A tryptophan on a surface loop is the landmark of this site on the target, an MmcQ/YjbR family DNA-binding protein from Actinomycetes. Its designed partner is a 65-residue minibinder. Every structure and outcome here is predicted, and none comes from measurement.

Target sequence: MTTESEWRAAAESLPEVTERPAWGMTCYRVRDKIFTSMDPDEPETVGVAVDKGERAALLAGEPEKYFVKEGHDDNYHWMRVRLTEVGAEELREVLEDAWRLKAPKRVVRTWEEGREGAVGG

Starting binder: YSDEERFEDVAEQAYLALPPGMDRLFFAWLAEARRNGLHPRYRGDPQEAEERLEEDFRAFARRHQ

Structure prediction before any mutation:
Amino acid sequence: MTTESEWRAAAESLPEVTERPAWGMTCYRVRDKIFTSMDPDEPETVGVAVDKGERAALLAGEPEKYFVKEGHDDNYHWMRVRLTEVGAEELREVLEDAWRLKAPKRVVRTWEEGREGAVGG
Amino acid sequence: YSDEERFEDVAEQAYLALPPGMDRLFFAWLAEARRNGLHPRYRGDPQEAEERLEEDFRAFARRHQ
Repeated sequence: MTTESEWRAAAESLPEVTERPAWGMTCYRVRDKIFTSMDPDEPETVGVAVDKGERAALLAGEPEKYFVKEGHDDNYHWMRVRLTEVGAEELREVLEDAWRLKAPKRVVRTWEEGREGAVGG
Repeated sequence: YSDEERFEDVAEQAYLALPPGMDRLFFAWLAEARRNGLHPRYRGDPQEAEERLEEDFRAFARRHQ
């Protein structure tokens, strides 16, 4: 189970992330591209950017954690995550992948190079 | 980067966060905007373009209630 506060902290930990709402929804963006969002009236789920192939695997394998709003998410590289069903570490990994999909390639590369140095250390 | 491409990018950002139950109306508005060549209205700063798109859709929605 992951709290809204943990979701915010994970999103804000990534490079060049800003918060700017759309339609009253909380949205985190990298270079203005939304990679995750929350309806404040439904704080137990969040939307995330996701590769369509990876989404298909996640929906099939872990439907208790991941879903789509039919007729909306399925037209795009998007899905929903039930915060009540995922741990904070799992959510962080999902958000990193979402951010990677939306961030400029050079920003991703710089971030990953910093991680490789830390891993090697 | 054409006015059409910019419009589609702004529309996608708005759509991702669109409140539930508005999808059919939002696509109806998109079709009308494309037919009427409204793309130039969404030039400039991405935030301002998004805000204008939200205002335009709300006006469209009020007309179709």

At the start, binder Ala14, Leu18, Pro19, Glu54, Phe57 and Arg58 surround that tryptophan, target Trp23. The binder's first helix also meets target Ile34, His72, Tyr76 and Trp78, while its fourth reaches target Arg20 and Arg29. Each variant edits the baseline, meaning the best binder so far, and is compared with it.

## Variant 1

What comes of changing glutamine 13 to glutamate, alanine 17 to leucine, aspartate 23 to valine and glutamate 50 to arginine?

The set is disfavored by the calculation, and no reliable binding arrangement emerges. Binder Glu50 normally forms salt bridges with target Arg20 and Arg29, so an arginine there may be repelled, though the other edits could contribute.

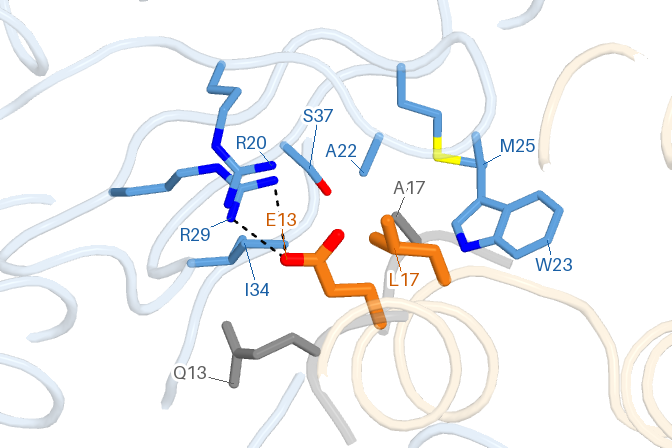
Alanine 17 to leucine and glutamine 13 to glutamate, with old side chains gray, new ones orange, and target residues including Met25 and Ile34 blue. Each close-up shows one of several predicted models, with close polar atoms joined by dashes; the discussion ignores those that don't recur across predictions.

## Variant 2

How does aspartate 23 to lysine fare alone?

The calculation strongly disfavors it and cannot place the binder with confidence. Binder Asp23, in the second helix, only grazes target Gly71 and His72, so charge may matter more than packing, perhaps because target Arg80 lies nearby.

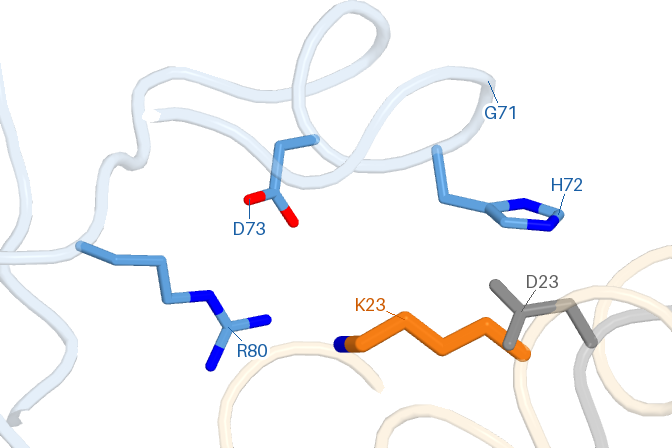
Aspartate 23 to lysine, near target Gly71, His72, Asp73 and Arg80.

## Variant 3

What about leucine 16 to valine with alanine 17 to phenylalanine?

This first-helix pair is disfavored. Binder Val16 still rests against target Tyr76 and Trp78, while Phe17 keeps target Met25 and trades Ala22 for Trp23, Cys27 and Ile34. Binder Asp23 gains a hydrogen bond to target His72, but binder Ala14 and Glu54 lose theirs to target Trp23, suggesting a shifted fit.

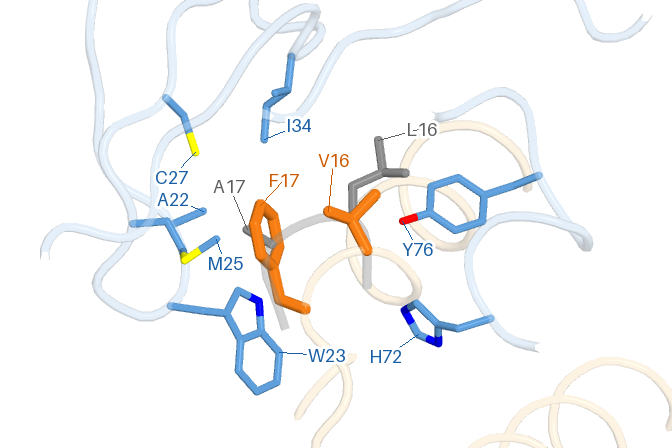
Alanine 17 to phenylalanine and leucine 16 to valine, beside target Trp23, Met25 and Tyr76.

## Variant 4

What does alanine 17 to leucine do by itself?

The calculation has no clear preference, so the baseline stands. The leucine keeps target Met25 and exchanges Ala22 for Trp23 and Cys27, but the same hydrogen bonds to Trp23 disappear. Added nonpolar contact may roughly offset their loss.

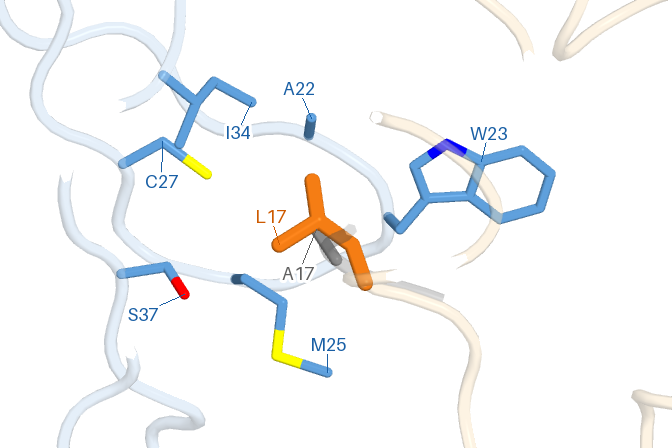
Alanine 17 to leucine, among target Ala22, Trp23, Met25 and Cys27.

## Variant 5

How do alanine 14 to leucine and glutamate 48 to alanine fare together?

They are favored by the calculation, and both enter the baseline. Like the alanine, binder Leu14 lies against target Trp23 and hydrogen-bonds to it through the binder backbone, but it may cover the ring more fully. Binder Gln13 gains a hydrogen bond to the backbone of target Asp32. Position 48 has no lasting target contact either way, yet cannot be ruled out as a contributor.

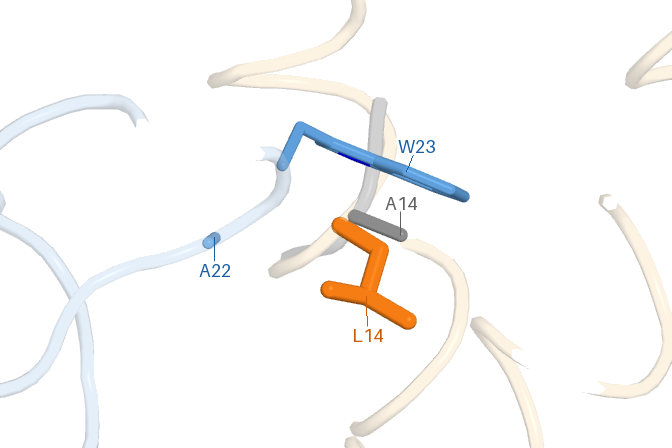
Alanine 14 to leucine, next to target Ala22 and Trp23.

## Variant 6

What follows from glutamine 13 to glutamate, alanine 17 to glycine, proline 46 to serine and glutamine 47 to arginine?

This combination is heavily disfavored, with no dependable docking. In the baseline, binder Gln13 and Pro46 contact target Asp32, Ala17 meets target Met25, and Gln47 meets target Arg20. The edits may set like charges against Asp32 and Arg20, while glycine could loosen the first helix.

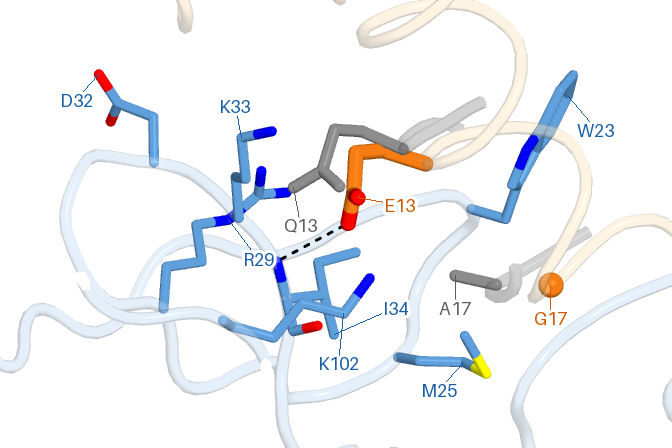
Glutamine 13 to glutamate and alanine 17 to glycine, with target Met25, Asp32 and Lys33.

## Variant 7

Where does glutamine 13 to tyrosine with glutamate 50 to aspartate stand?

The calculation disfavors it. Binder Tyr13 lies against target Arg29, Asp32 and Lys33, but gives up the glutamine's hydrogen bond to the Asp32 backbone and its contact with Ile34. Binder Asp50 keeps both salt bridges. Either the lost contacts or the shorter acid could be responsible.

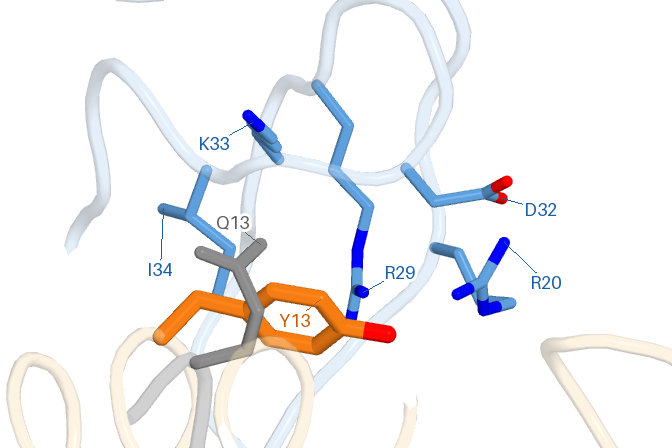
Glutamine 13 to tyrosine, beside target Arg29, Asp32, Lys33 and Ile34.

## Variant 8

What is the effect of proline 20 to asparagine, asparagine 36 to arginine, glutamine 47 to glutamate and glutamate 51 to glutamine?

The variant is favored, and all four edits are carried forward. In the binder loop, Asn20 hydrogen-bonds to target Lys69, where proline has no regular partner. Binder Glu47 stays against target Arg20, now with a complementary charge. Positions 36 and 51 make no persistent target contact, so the other two are likelier contributors, though none is isolated.

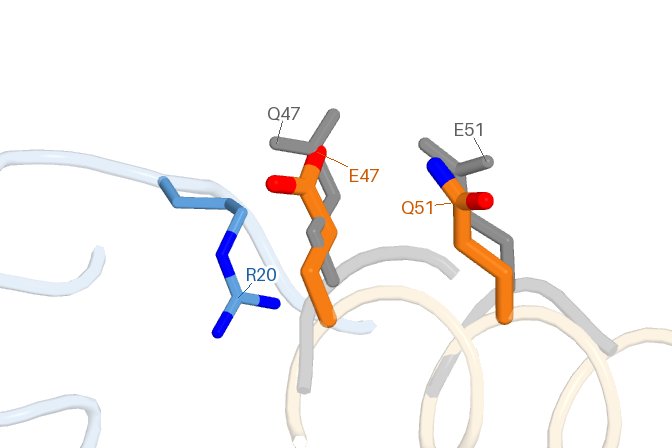
Glutamine 47 to glutamate and glutamate 51 to glutamine, with target Arg20.

## Variant 9

How are tyrosine 15 to glutamine and glutamate 50 to tyrosine judged?

They are strongly disfavored. Binder Gln15 keeps its backbone hydrogen bond to target His72 and adds a bond to Tyr76, but no longer packs against the histidine. Binder Tyr50 touches target Arg20 without replacing either salt bridge. Both losses plausibly matter.

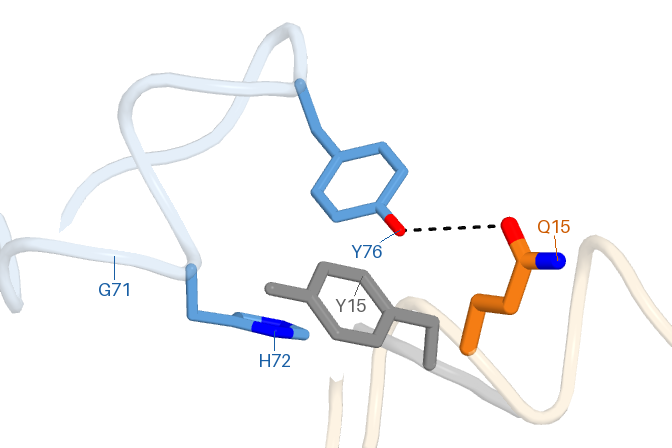
Tyrosine 15 to glutamine, near target Gly71, His72 and Tyr76.

## Variant 10

What results from tyrosine 15 to serine, alanine 17 to tyrosine, aspartate 23 to glutamine and glutamate 54 to isoleucine?

The calculation disfavors them by a wide margin, leaving the binder's placement uncertain. Binder Tyr15 and Asp23 ordinarily touch target His72, and isoleucine cannot make Glu54's hydrogen bond to the target Trp23 backbone. A tyrosine may also crowd target Met25. These effects cannot be separated.

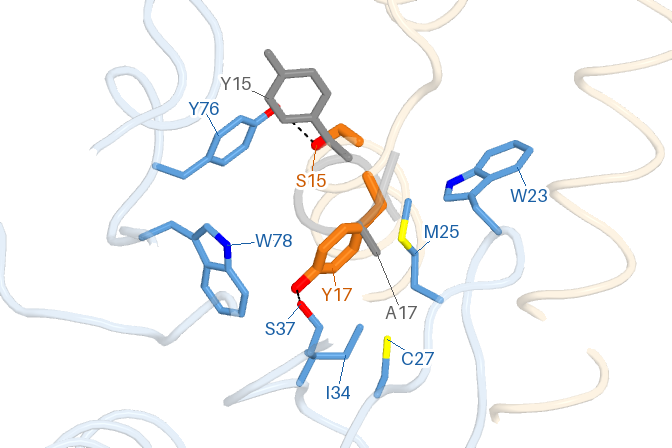
Alanine 17 to tyrosine and tyrosine 15 to serine, with target Trp23, Met25 and Tyr76.

## Variant 11

What happens with alanine 28 to glutamine?

It is neither favored nor disfavored, and alanine stays. Neither side chain at this second-helix position steadily engages the target, which fits the neutral result.

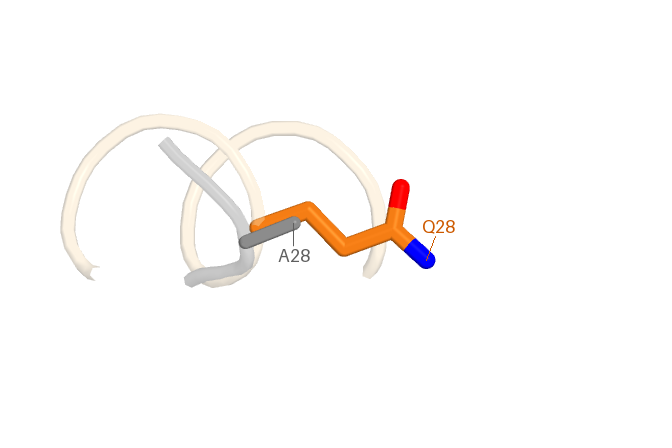
Alanine 28 to glutamine, with no target residue close enough to draw.

## Variant 12

How does proline 19 to leucine fare alongside phenylalanine 26 to valine?

The pair is sharply disfavored and yields no trustworthy complex. In the baseline, both binder residues touch target Trp23, and Pro19 also meets target Met25. Replacing a rigid loop residue and a broad ring may undo the pocket around the tryptophan.

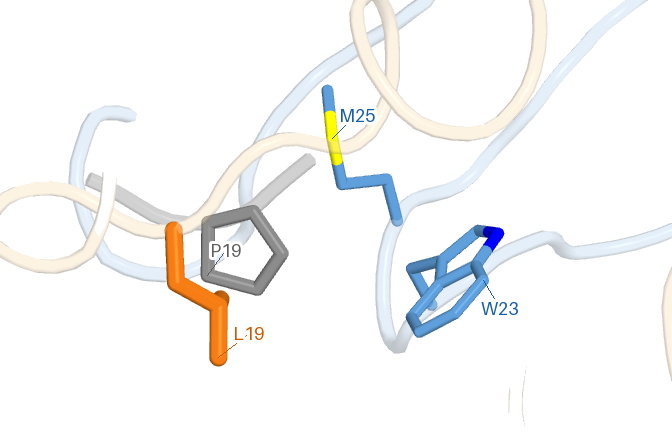
Proline 19 to leucine, beside target Trp23 and Met25.

## Variant 13

What about leucine 14 to phenylalanine, alanine 17 to serine, leucine 18 to asparagine and glutamate 47 to aspartate?

These are strongly disfavored, and no convincing fit is found. Both binder leucines normally contact target Trp23, with Ala17 against target Met25 and Glu47 against target Arg20. Added bulk and polarity may spoil the nonpolar cluster, and aspartate has less reach.

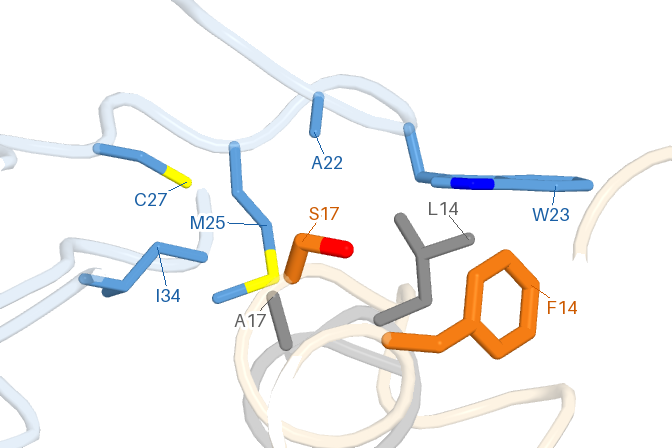
Alanine 17 to serine and leucine 14 to phenylalanine, near target Trp23 and Met25.

## Variant 14

What does tryptophan 29 to phenylalanine do?

This edit is favored by the calculation and joins the baseline. Neither ring makes sustained contact with the target, so contacts do not explain the result. The smaller ring might help the second helix settle within the binder.

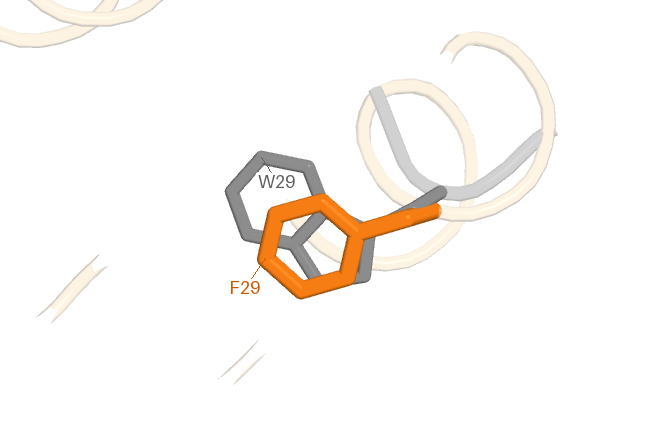
Tryptophan 29 to phenylalanine, with no target residue within drawing range.

## Variant 15

Where do asparagine 20 to proline and glutamate 50 to glutamine lead?

The calculation disfavors this variant. Proline removes the hydrogen bond to target Lys69. Binder Gln50 hydrogen-bonds to target Arg20, Arg29 and the Pro21 backbone, but neutral bonds may be poor substitutes for salt bridges. Binder Glu12 also leaves target Tyr76, and Gln13 loses its bond to target Asp32.

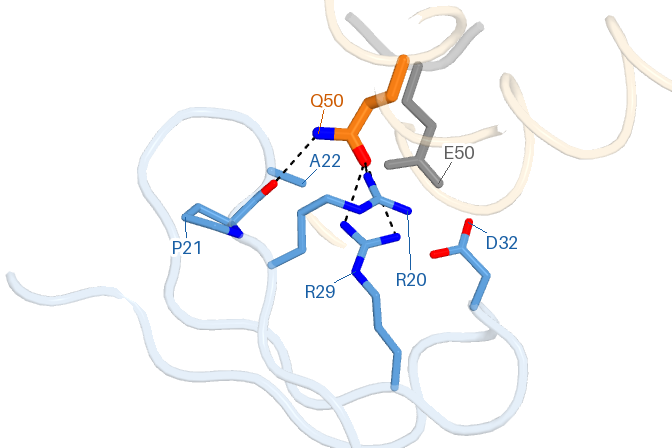
Glutamate 50 to glutamine, among target Arg20, Pro21, Ala22 and Arg29.

## Variant 16

What comes of leucine 14 to tryptophan, proline 19 to methionine, phenylalanine 26 to isoleucine and glutamate 54 to valine?

The set is heavily disfavored, with the binding geometry unresolved. All four original binder residues contact target Trp23, so reshaping them together probably disrupts its pocket.

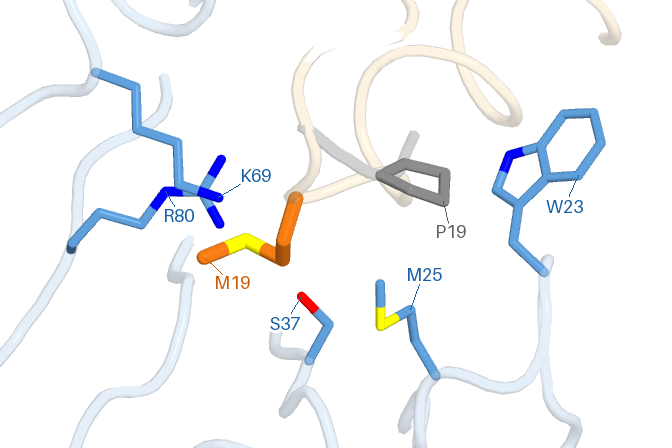
Proline 19 to methionine, overlaid on the baseline's pose, near target Trp23 and Met25.

## What the target wants

Variant 14 is the best overall and is strongly favored over the start, combining its own edit with those of variants 5 and 8.

Final binder: YSDEERFEDVAEQLYLALPNGMDRLFFAFLAEARRRGLHPRYRGDPEAAEQRLEEDFRAFARRHQ

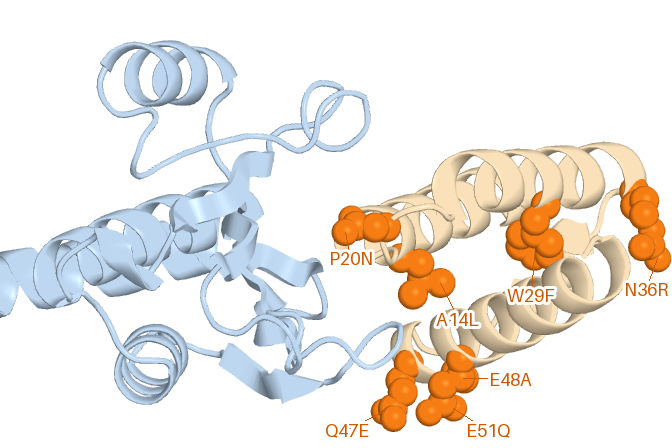
The final complex, with the target pale blue, the binder pale orange and side chains that differ from the start as orange spheres.

The predictions favor a nonpolar pocket for target Trp23, formed by binder Leu14, Leu18, Pro19, Phe26 and Phe57, with hydrogen bonds from Glu54 and the Leu14 backbone. Alanine suffices at binder position 17, where leucine brings no net gain. Binder Tyr15 and Leu16 cover the target's His72, Tyr76 and Trp78 patch.

Around this core, the preferred design places acids at binder positions 47 and 50, facing the target's arginines, and at 23, beside target His72. Amides supply hydrogen bonds, from binder Gln13 to the target backbone and from binder Asn20 to target Lys69. Away from the interface, phenylalanine is favored over tryptophan at binder position 29.

The calculation argues directly against lysine at binder position 23. On the less certain evidence of combined edits, it also discourages removing the charge of Glu50, replacing Gln13 or Tyr15, and remodelling several walls of the tryptophan pocket at once.